The target was a tail completion protein, or possibly one domain of it. The binding site lay mainly on its strands and neighbouring loops, and mixed charged and hydrophobic side chains.

Target sequence: MYIDAMAEACNLFDAEWSLTPIVYPNAPMPTIPSTGQYAGHYIRVYGGSTTVESELSTEKRKLDQGIITIDIHCPDGGAYITSGELAMEAAKIIDARYYDGVQFGTAAINRNAGYWPDGTNVTRIEVDYVCDYSY

Starting binder, a helical miniprotein of 74 residues: RRYADLSEEERDDVIERTILALLLVRMARRRSGRRARGARGFTEDTLRKMIERLAEDGPEAKDRFRALFRRYLN

Folding the sequences together gives this model.
């Protein structure tokens, strides 16, 4: 069965992330709350490129490898500690995690990823993954 | 699904996938010298973290890892 690591990363965050809205690939922008502890904040989950690696076993197996990116979007003027807190919580969900056929690696957090076109600043998490399936 | 939700057979499959991930990282490093960037997030330390996370739900994971890992050594 084919395993879509990007889909599984999205499913994992959909199941376990509740602190802010999530922006998924090819989905419309959700409503971003203007009040509350994380007002104006959201995360974006994207990436997922496939690198095929063959044949360590006697069965027909495909090894997909790639990177999932989670961007923590902070509104202009938002507290620096708040974006750090959100990045740590997002990393906890996925760091070295096994989920639904996908093995994620070490989550790397970059506090200096710059600004998104909507004017928010970004703290970026990158996570390598490996998934193994029969075809 | 989480490791703790898996059957005994499924847990062994997860551990075997962990071993395969490690072997692939090693093979990629040997072949390229300056290996492609996509493998950098799977180091020996990462493998240790992966096993520790599995062991939080199933303490036998470390022993199963040792048993299965021997199959992939020459």
């Amino acid at each position: 069965m084919y395993i879509d690591a990007m889909a599984e990363a999205c499913n994992l965050f959909d199941a376990e992330w509740s602190l802010t809205p999530i922006v998924y690939p090819n989905a419309p922008m959700p409503t971003i709350p203007s009040t509350g502890q994380y007002a104006g904040h959201y995360i974006r989950v994207y990436g997922g490129s496939t690198t095929v690696e063959s044949e360590l076993s006697t069965e027909k197996r495909k090894l997909d490898q790639g990177i999932i990116t989670i961007d923590i979007h902070c509104p202009d003027g938002g507290a620096y500690i708040t974006s750090g807190e959100l990045a740590m919580e997002a990393a906890k969900i996925i760091d070295a995690r096994y989920y639904d056929g996908v093995q994620f690696g070490t989550a790397a957090i970059n506090r200096n990823a710059g600004y998104w076109p909507d004017g928010t600043n970004v703290t970026r998490i990158e996570v390598d993954y490996v998934c193994d399936y029969s075809y | 699904r989480r490791y703790a939700d898996l059957s005994e057979e499924e847990r062994d499959d997860v551990i075997e996938r962990t071993i395969l991930a490690l072997l692939l990282v090693r093979m990629a490093r040997r072949r390229s010298g300056r290996r492609a960037r996509g493998a950098r997030g799977f180091t020996e330390d990462t493998l240790r973290k992966m096993i520790e996370r599995l062991a939080e739900d199933g303490p036998e994971a470390k022993d199963r890892f040792r048993a299965l890992f021997r199959r992939y050594l020459n």

The structures and binding changes described here were all computer predictions, and none was measured.

## Design 1: position 49

Replacing the binder's lysine 49 with aspartate was expected to reduce affinity. Lys49, in the second helix, had formed a salt bridge with the target's Asp95. The variant could not be placed reliably on the target, but setting one negative charge against another probably turned attraction into repulsion.

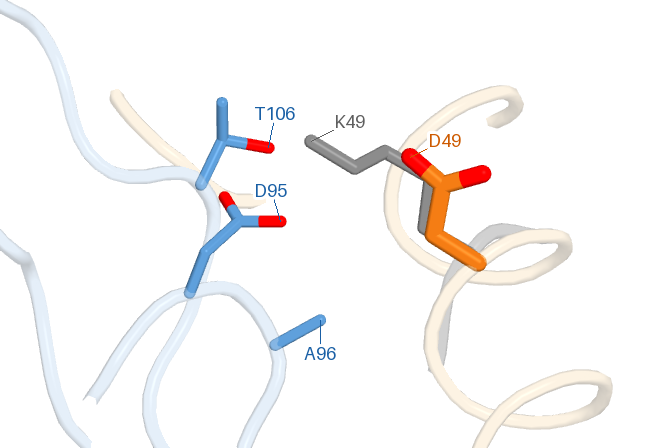
Lysine 49 to aspartate near the target's Asp95, Ala96 and Thr106, with the old side chain gray, the new one orange and target residues blue. Only one of the repeated predictions is pictured each time, with dashes for its possible hydrogen bonds; the description keeps to bonds found in a majority of the models.

## Design 2: position 39

With alanine 39 changed to methionine, predicted binding was essentially unchanged. This binder loop residue had only grazed the target's Gln65 and Asp128, whereas the longer methionine packed against Gln65 and Val130. The extra contact brought no clear benefit, and alanine stayed.

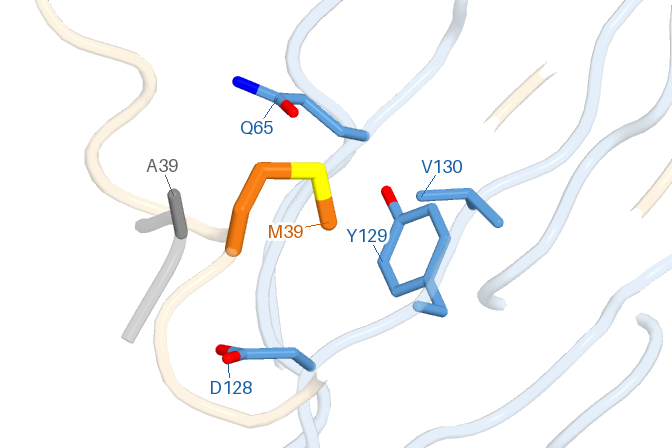
Alanine 39 to methionine, with the target's Gln65, Asp128, Tyr129 and Val130.

## Design 3: position 49

Changing lysine 49 to arginine was expected to enhance affinity. Arg49 kept the salt bridge to the target's Asp95 and added a hydrogen bond to Thr106, although the binder's Leu24 lost its packing on the target's Leu56. Arginine's broad, positive tip has several hydrogen bond donors, which probably let it serve both partners. This became the best design so far.

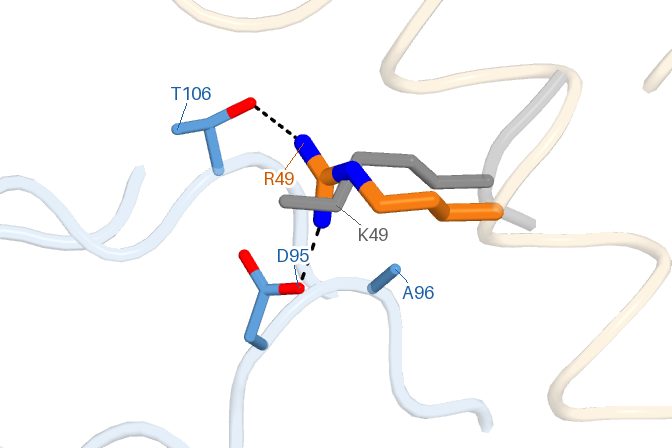
Lysine 49 to arginine, beside the target's Asp95, Ala96 and Thr106.

## Design 4: position 37

The replacement of arginine 37 with lysine left predicted affinity about the same. Arg37, in a binder loop, had only brushed the target's Gln65, and lysine made no lasting contact, suggesting a peripheral position. Elsewhere, the binder's Arg17 lost a salt bridge with the target's Asp132 at no evident cost. The replacement was not kept.

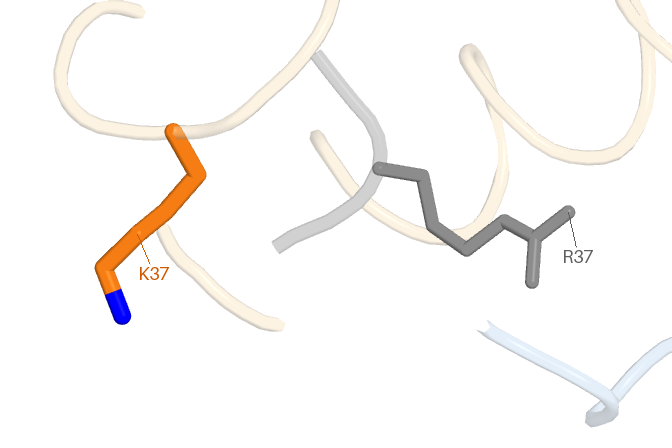
Arginine 37 to lysine, with the old binder laid onto the new pose and no target residue close enough to draw.

## Design 5: position 17

When arginine 17 became isoleucine, predicted affinity fell. In the first helix, Arg17 had packed against the target's Asp132 and formed a salt bridge with it, despite lying near the positive Arg61. No dependable pose emerged for the variant. Since design 4 had tolerated losing the bridge, arginine's reach and polarity may have mattered as well as its charge pairing.

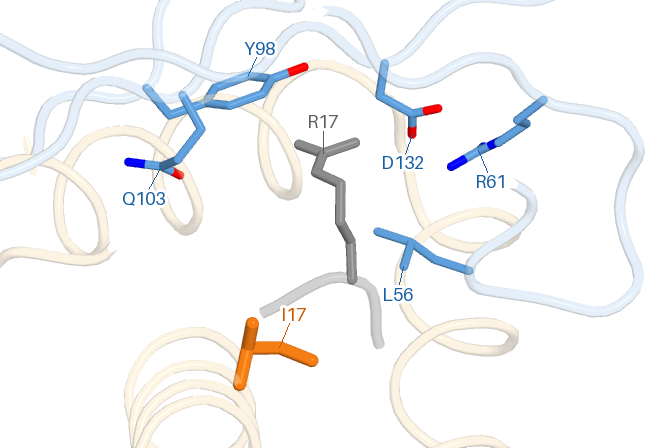
Arginine 17 to isoleucine, laid onto the earlier design's pose, with the target's Leu56, Arg61, Tyr98, Gln103 and Asp132.

## Design 6: position 1

Swapping arginine 1 for lysine made no real difference to predicted binding. At the binder's N terminus, both residues hydrogen bonded to the target's Asp100 through their backbone. Such bonds depend little on the side chain, which probably explains the tolerance. Arginine remained.

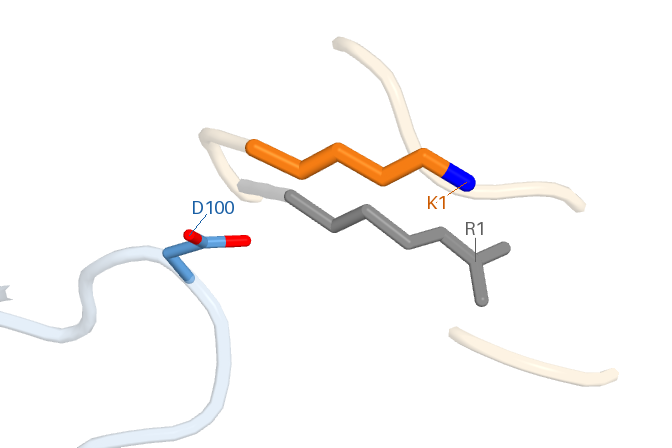
Arginine 1 to lysine, next to the target's Asp100.

## Design 7: positions 50 and 54

Two replacements together, methionine 50 to serine and leucine 54 to threonine, were predicted to destabilize the complex. From the second helix, Met50 had packed on the target's Ala96 and Gln103, and Leu54 on Tyr98. The variant's placement was uncertain. Smaller, polar side chains plausibly covered this surface less well, but this design could not separate their effects.

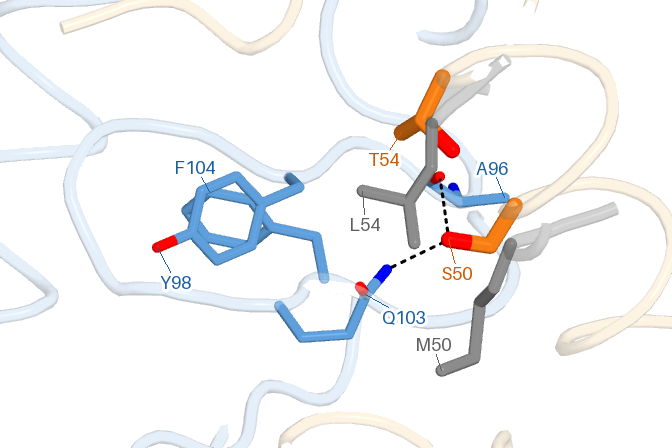
Methionine 50 to serine and leucine 54 to threonine, with the target's Ala96, Tyr98, Gln103 and Phe104.

## Design 8: positions 24 and 57

Changing leucine 24 to alanine along with aspartate 57 to glutamate improved predicted binding. Position 24, in the first helix, had no persistent target contact before or after. Asp57, in the second helix, had none either, but glutamate, one carbon longer, formed a salt bridge with the target's Arg97. The binder's Arg40 also gained a bridge to the target's Glu126. These charge pairs offered a plausible explanation, although neither replacement was tested alone. Both were carried into the new best design so far.

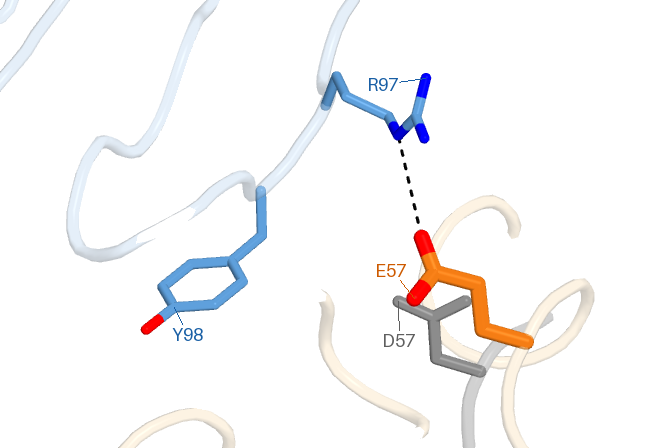
Aspartate 57 to glutamate, with the target's Arg97 and Tyr98.

## Design 9: position 42

Replacing phenylalanine 42 with aspartate reduced predicted binding. From a binder loop, the ring had packed against the target's Phe104, Gly105, Asp128, Tyr129 and Val130. Aspartate held none of these contacts, and the binder shifted. Its Arg40 lost the bridge to Glu126, and its Gly41 lost backbone hydrogen bonds to Thr106 and Asp128. A small negative group was probably ill suited to a largely nonpolar patch bordered by Asp128.

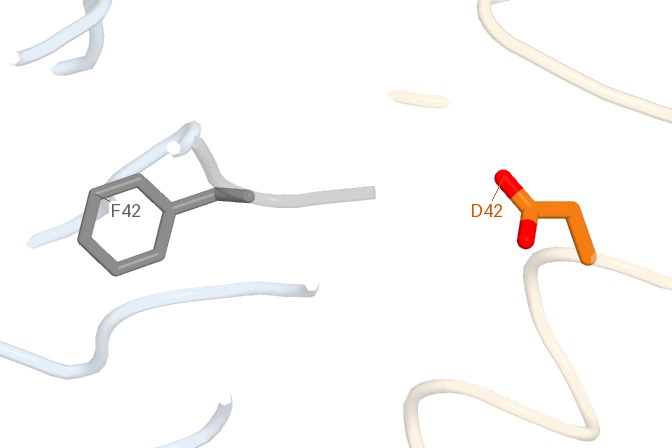
Phenylalanine 42 to aspartate, with the old binder laid onto the new pose and no target residue near enough to show.

## Design 10: position 50

Changing methionine 50 to histidine was expected to reduce affinity. Like methionine, histidine packed on the target's Ala96 and Gln103, and it added packing on Tyr98 and hydrogen bonds to the backbone of Ala96 and Phe104. The binder's Thr18 also gained a hydrogen bond to Gln103, but its Glu57 lost the bridge to Arg97. That loss, or the cost of burying a rigid polar ring, may have outweighed the new contacts.

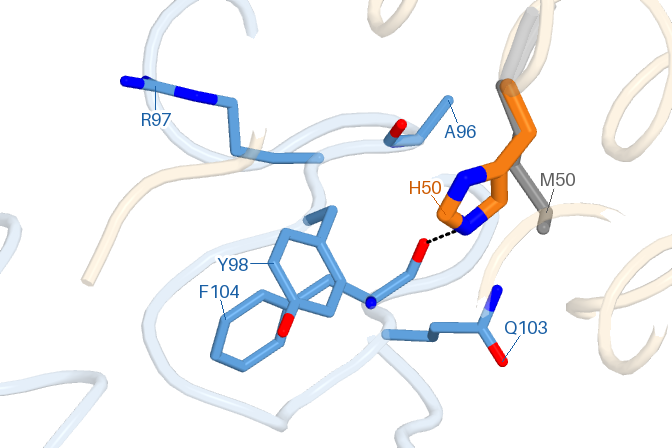
Methionine 50 to histidine, among the target's Ala96, Arg97, Tyr98, Gln103 and Phe104.

## Design 11: positions 1 and 42

With arginine 1 changed to tyrosine and phenylalanine 42 to lysine, predicted affinity fell sharply. No trustworthy pose was obtained. Arg1 had bonded to the target's Asp100 through its backbone, while Phe42 had packed broadly with its ring. Given design 9, another charge at position 42 was the likelier cause, though the tyrosine could have contributed.

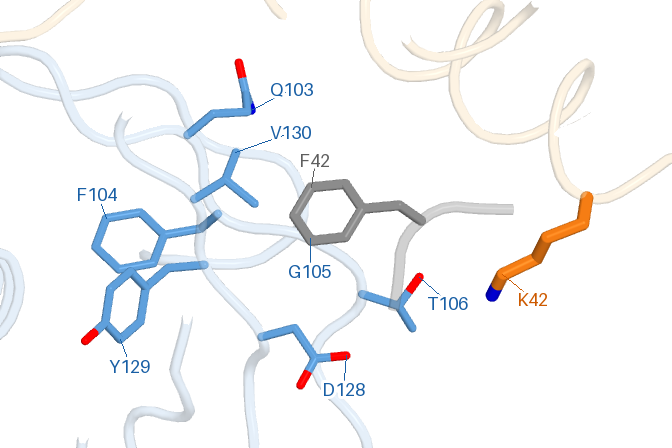
Phenylalanine 42 to lysine, laid onto the earlier design's pose, with the target's Gln103 to Thr106 and Asp128 to Val130.

## Design 12: position 50

Replacing methionine 50 with serine alone left predicted binding about unchanged, and methionine was retained. Serine still touched the target's Ala96 but not Gln103, which the binder's Phe42 now contacted. The binder's Arg40 lost a salt bridge with the target's Asp128. Position 50 thus seemed not to need bulk. This pointed to threonine 54, or the combination, as the problem in design 7, although the surrounding sequence had since changed.

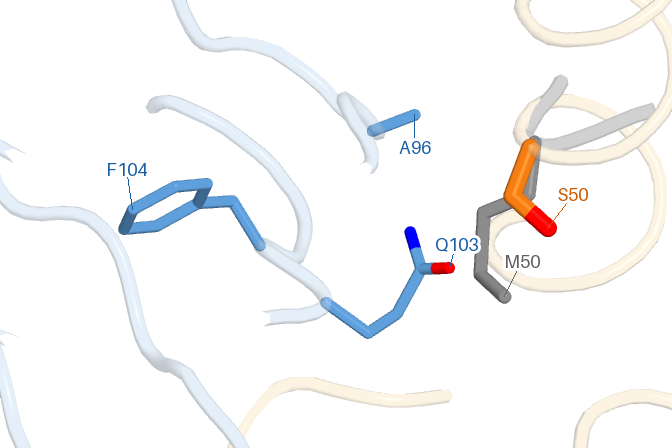
Methionine 50 to serine, with the target's Ala96, Gln103 and Phe104.

## Design 13: position 21

Changing alanine 21 to leucine was predicted to stabilize the complex greatly. In the best design so far, this first-helix alanine had no consistent target contact. Leucine reached the target's Leu56, Leu63 and Val130, probably filling a hydrophobic space that a methyl group left open. The binder's Asp13 also gained a salt bridge and a backbone hydrogen bond with the target's Arg61, while coming near the like-charged Asp132. The binder's Gly41 lost its bond to Asp128. This became the best design so far.

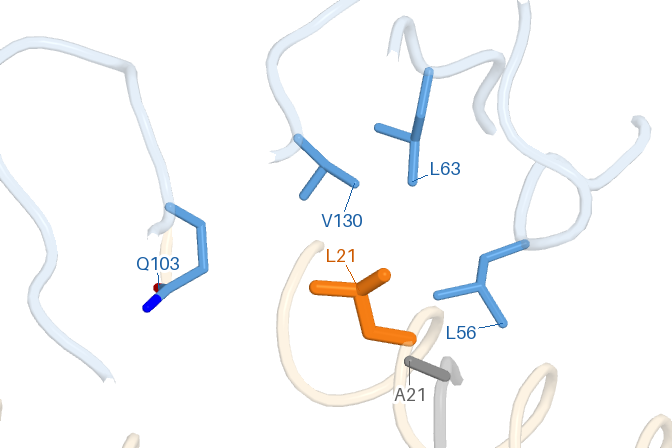
Alanine 21 to leucine, with the target's Leu56, Leu63, Gln103 and Val130.

## Design 14: positions 37 and 54

Pairing arginine 37 to histidine with leucine 54 to glutamine lowered predicted affinity. Both residues at position 37 only skimmed the target's Glu55. Leu54 had packed on the target's Tyr98, whereas glutamine merely grazed Gln103. The binder also lost Arg17's hydrogen bond to the Gly101 backbone and Val25's packing on Leu56. As in design 7, losing a hydrophobic partner for Tyr98 was a plausible cause, but it was not isolated.

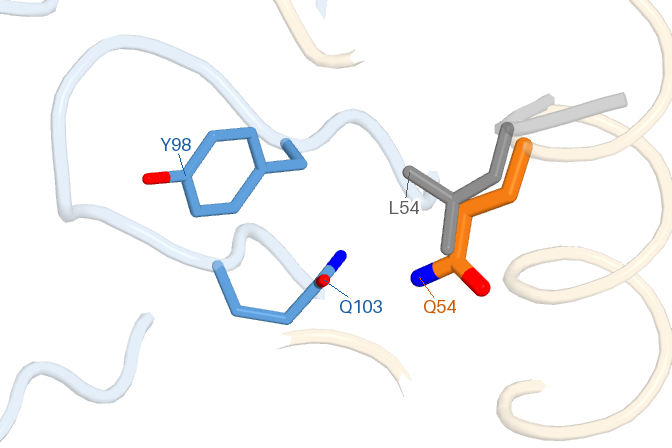
Leucine 54 to glutamine, with the target's Tyr98 and Gln103.

## Design 15: position 42

The replacement of phenylalanine 42 with proline was expected to reduce affinity severely. The ring, which by now also touched the target's Leu56, gave way to a residue with no stable target contact. The binder's Gly41 lost its backbone bond to Thr106, and its Ala24 and Val25 lost their packing on Leu56. Proline was probably too short to fill the site and may also have distorted the loop.

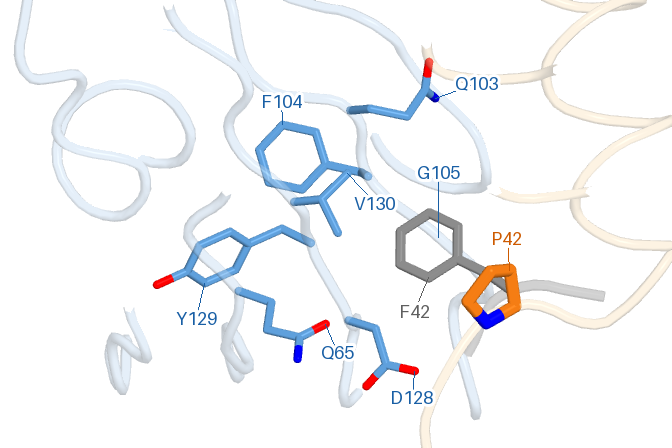
Phenylalanine 42 to proline, with the target's Gln65, Gln103 to Gly105 and Asp128 to Val130.

## Design 16: position 42

When phenylalanine 42 became tyrosine, predicted binding was greatly reduced. Tyrosine still packed on the target's Gly105, Asp128 and Val130, but no longer on Leu56, Phe104 or Tyr129. The binder's Asp13 lost its bridge to Arg61 and moved away from Asp132, and its Leu20 lost contact with the target's Lys60. The site apparently had little room, or no suitable partner, for an added hydroxyl group.

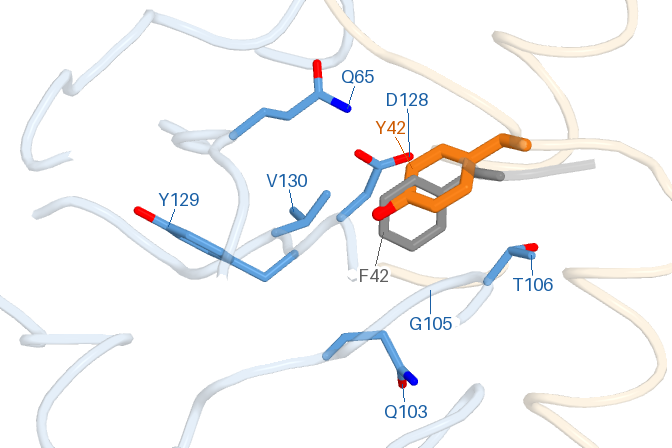
Phenylalanine 42 to tyrosine, with the target's Gln65, Gln103, Gly105, Thr106 and Asp128 to Val130.

## The final design

Design 13 was the best overall, with a confidently modelled interface and far better predicted binding than the start. It carried four replacements: alanine 21 to leucine, leucine 24 to alanine, lysine 49 to arginine and aspartate 57 to glutamate.

Final sequence: RRYADLSEEERDDVIERTILLLLAVRMARRRSGRRARGARGFTEDTLRRMIERLAEEGPEAKDRFRALFRRYLN

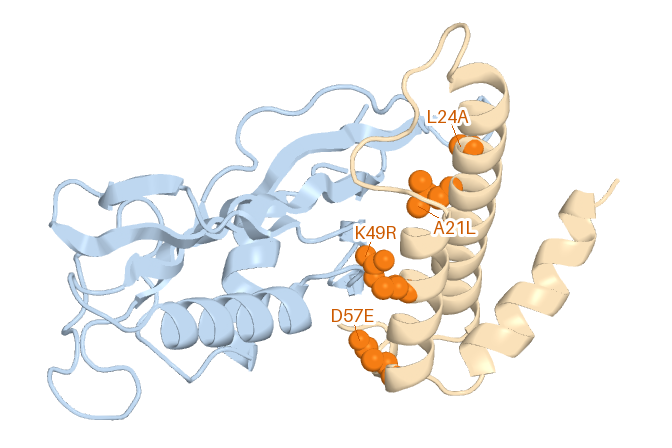
The final complex, with the target pale blue, the binder pale orange and side chains that differ from the start as orange spheres.

## What the predictions favored

The predictions favored a hydrophobic centre, with the binder's Leu21 against the target's Leu56, Leu63 and Val130, and its Phe42 against the patch around Phe104, Tyr129 and Val130. Leucine at binder position 54 also appeared to suit the target's Tyr98, although it was only ever replaced alongside another residue.

Around this centre, they favored long, charged binder side chains: Arg49 for the target's Asp95 and Thr106, Arg17 for Asp132 and, less certainly, Glu57 for Arg97. Binder positions 1, 37 and 39 tolerated the single replacements tried, and position 50 accepted methionine or serine.

The replacements to avoid, by these predictions, were aspartate at 49, isoleucine at 17, histidine at 50 and probably polar residues at 54. Above all, they favored keeping phenylalanine at 42, where every design that replaced it, even with tyrosine, had weaker predicted binding.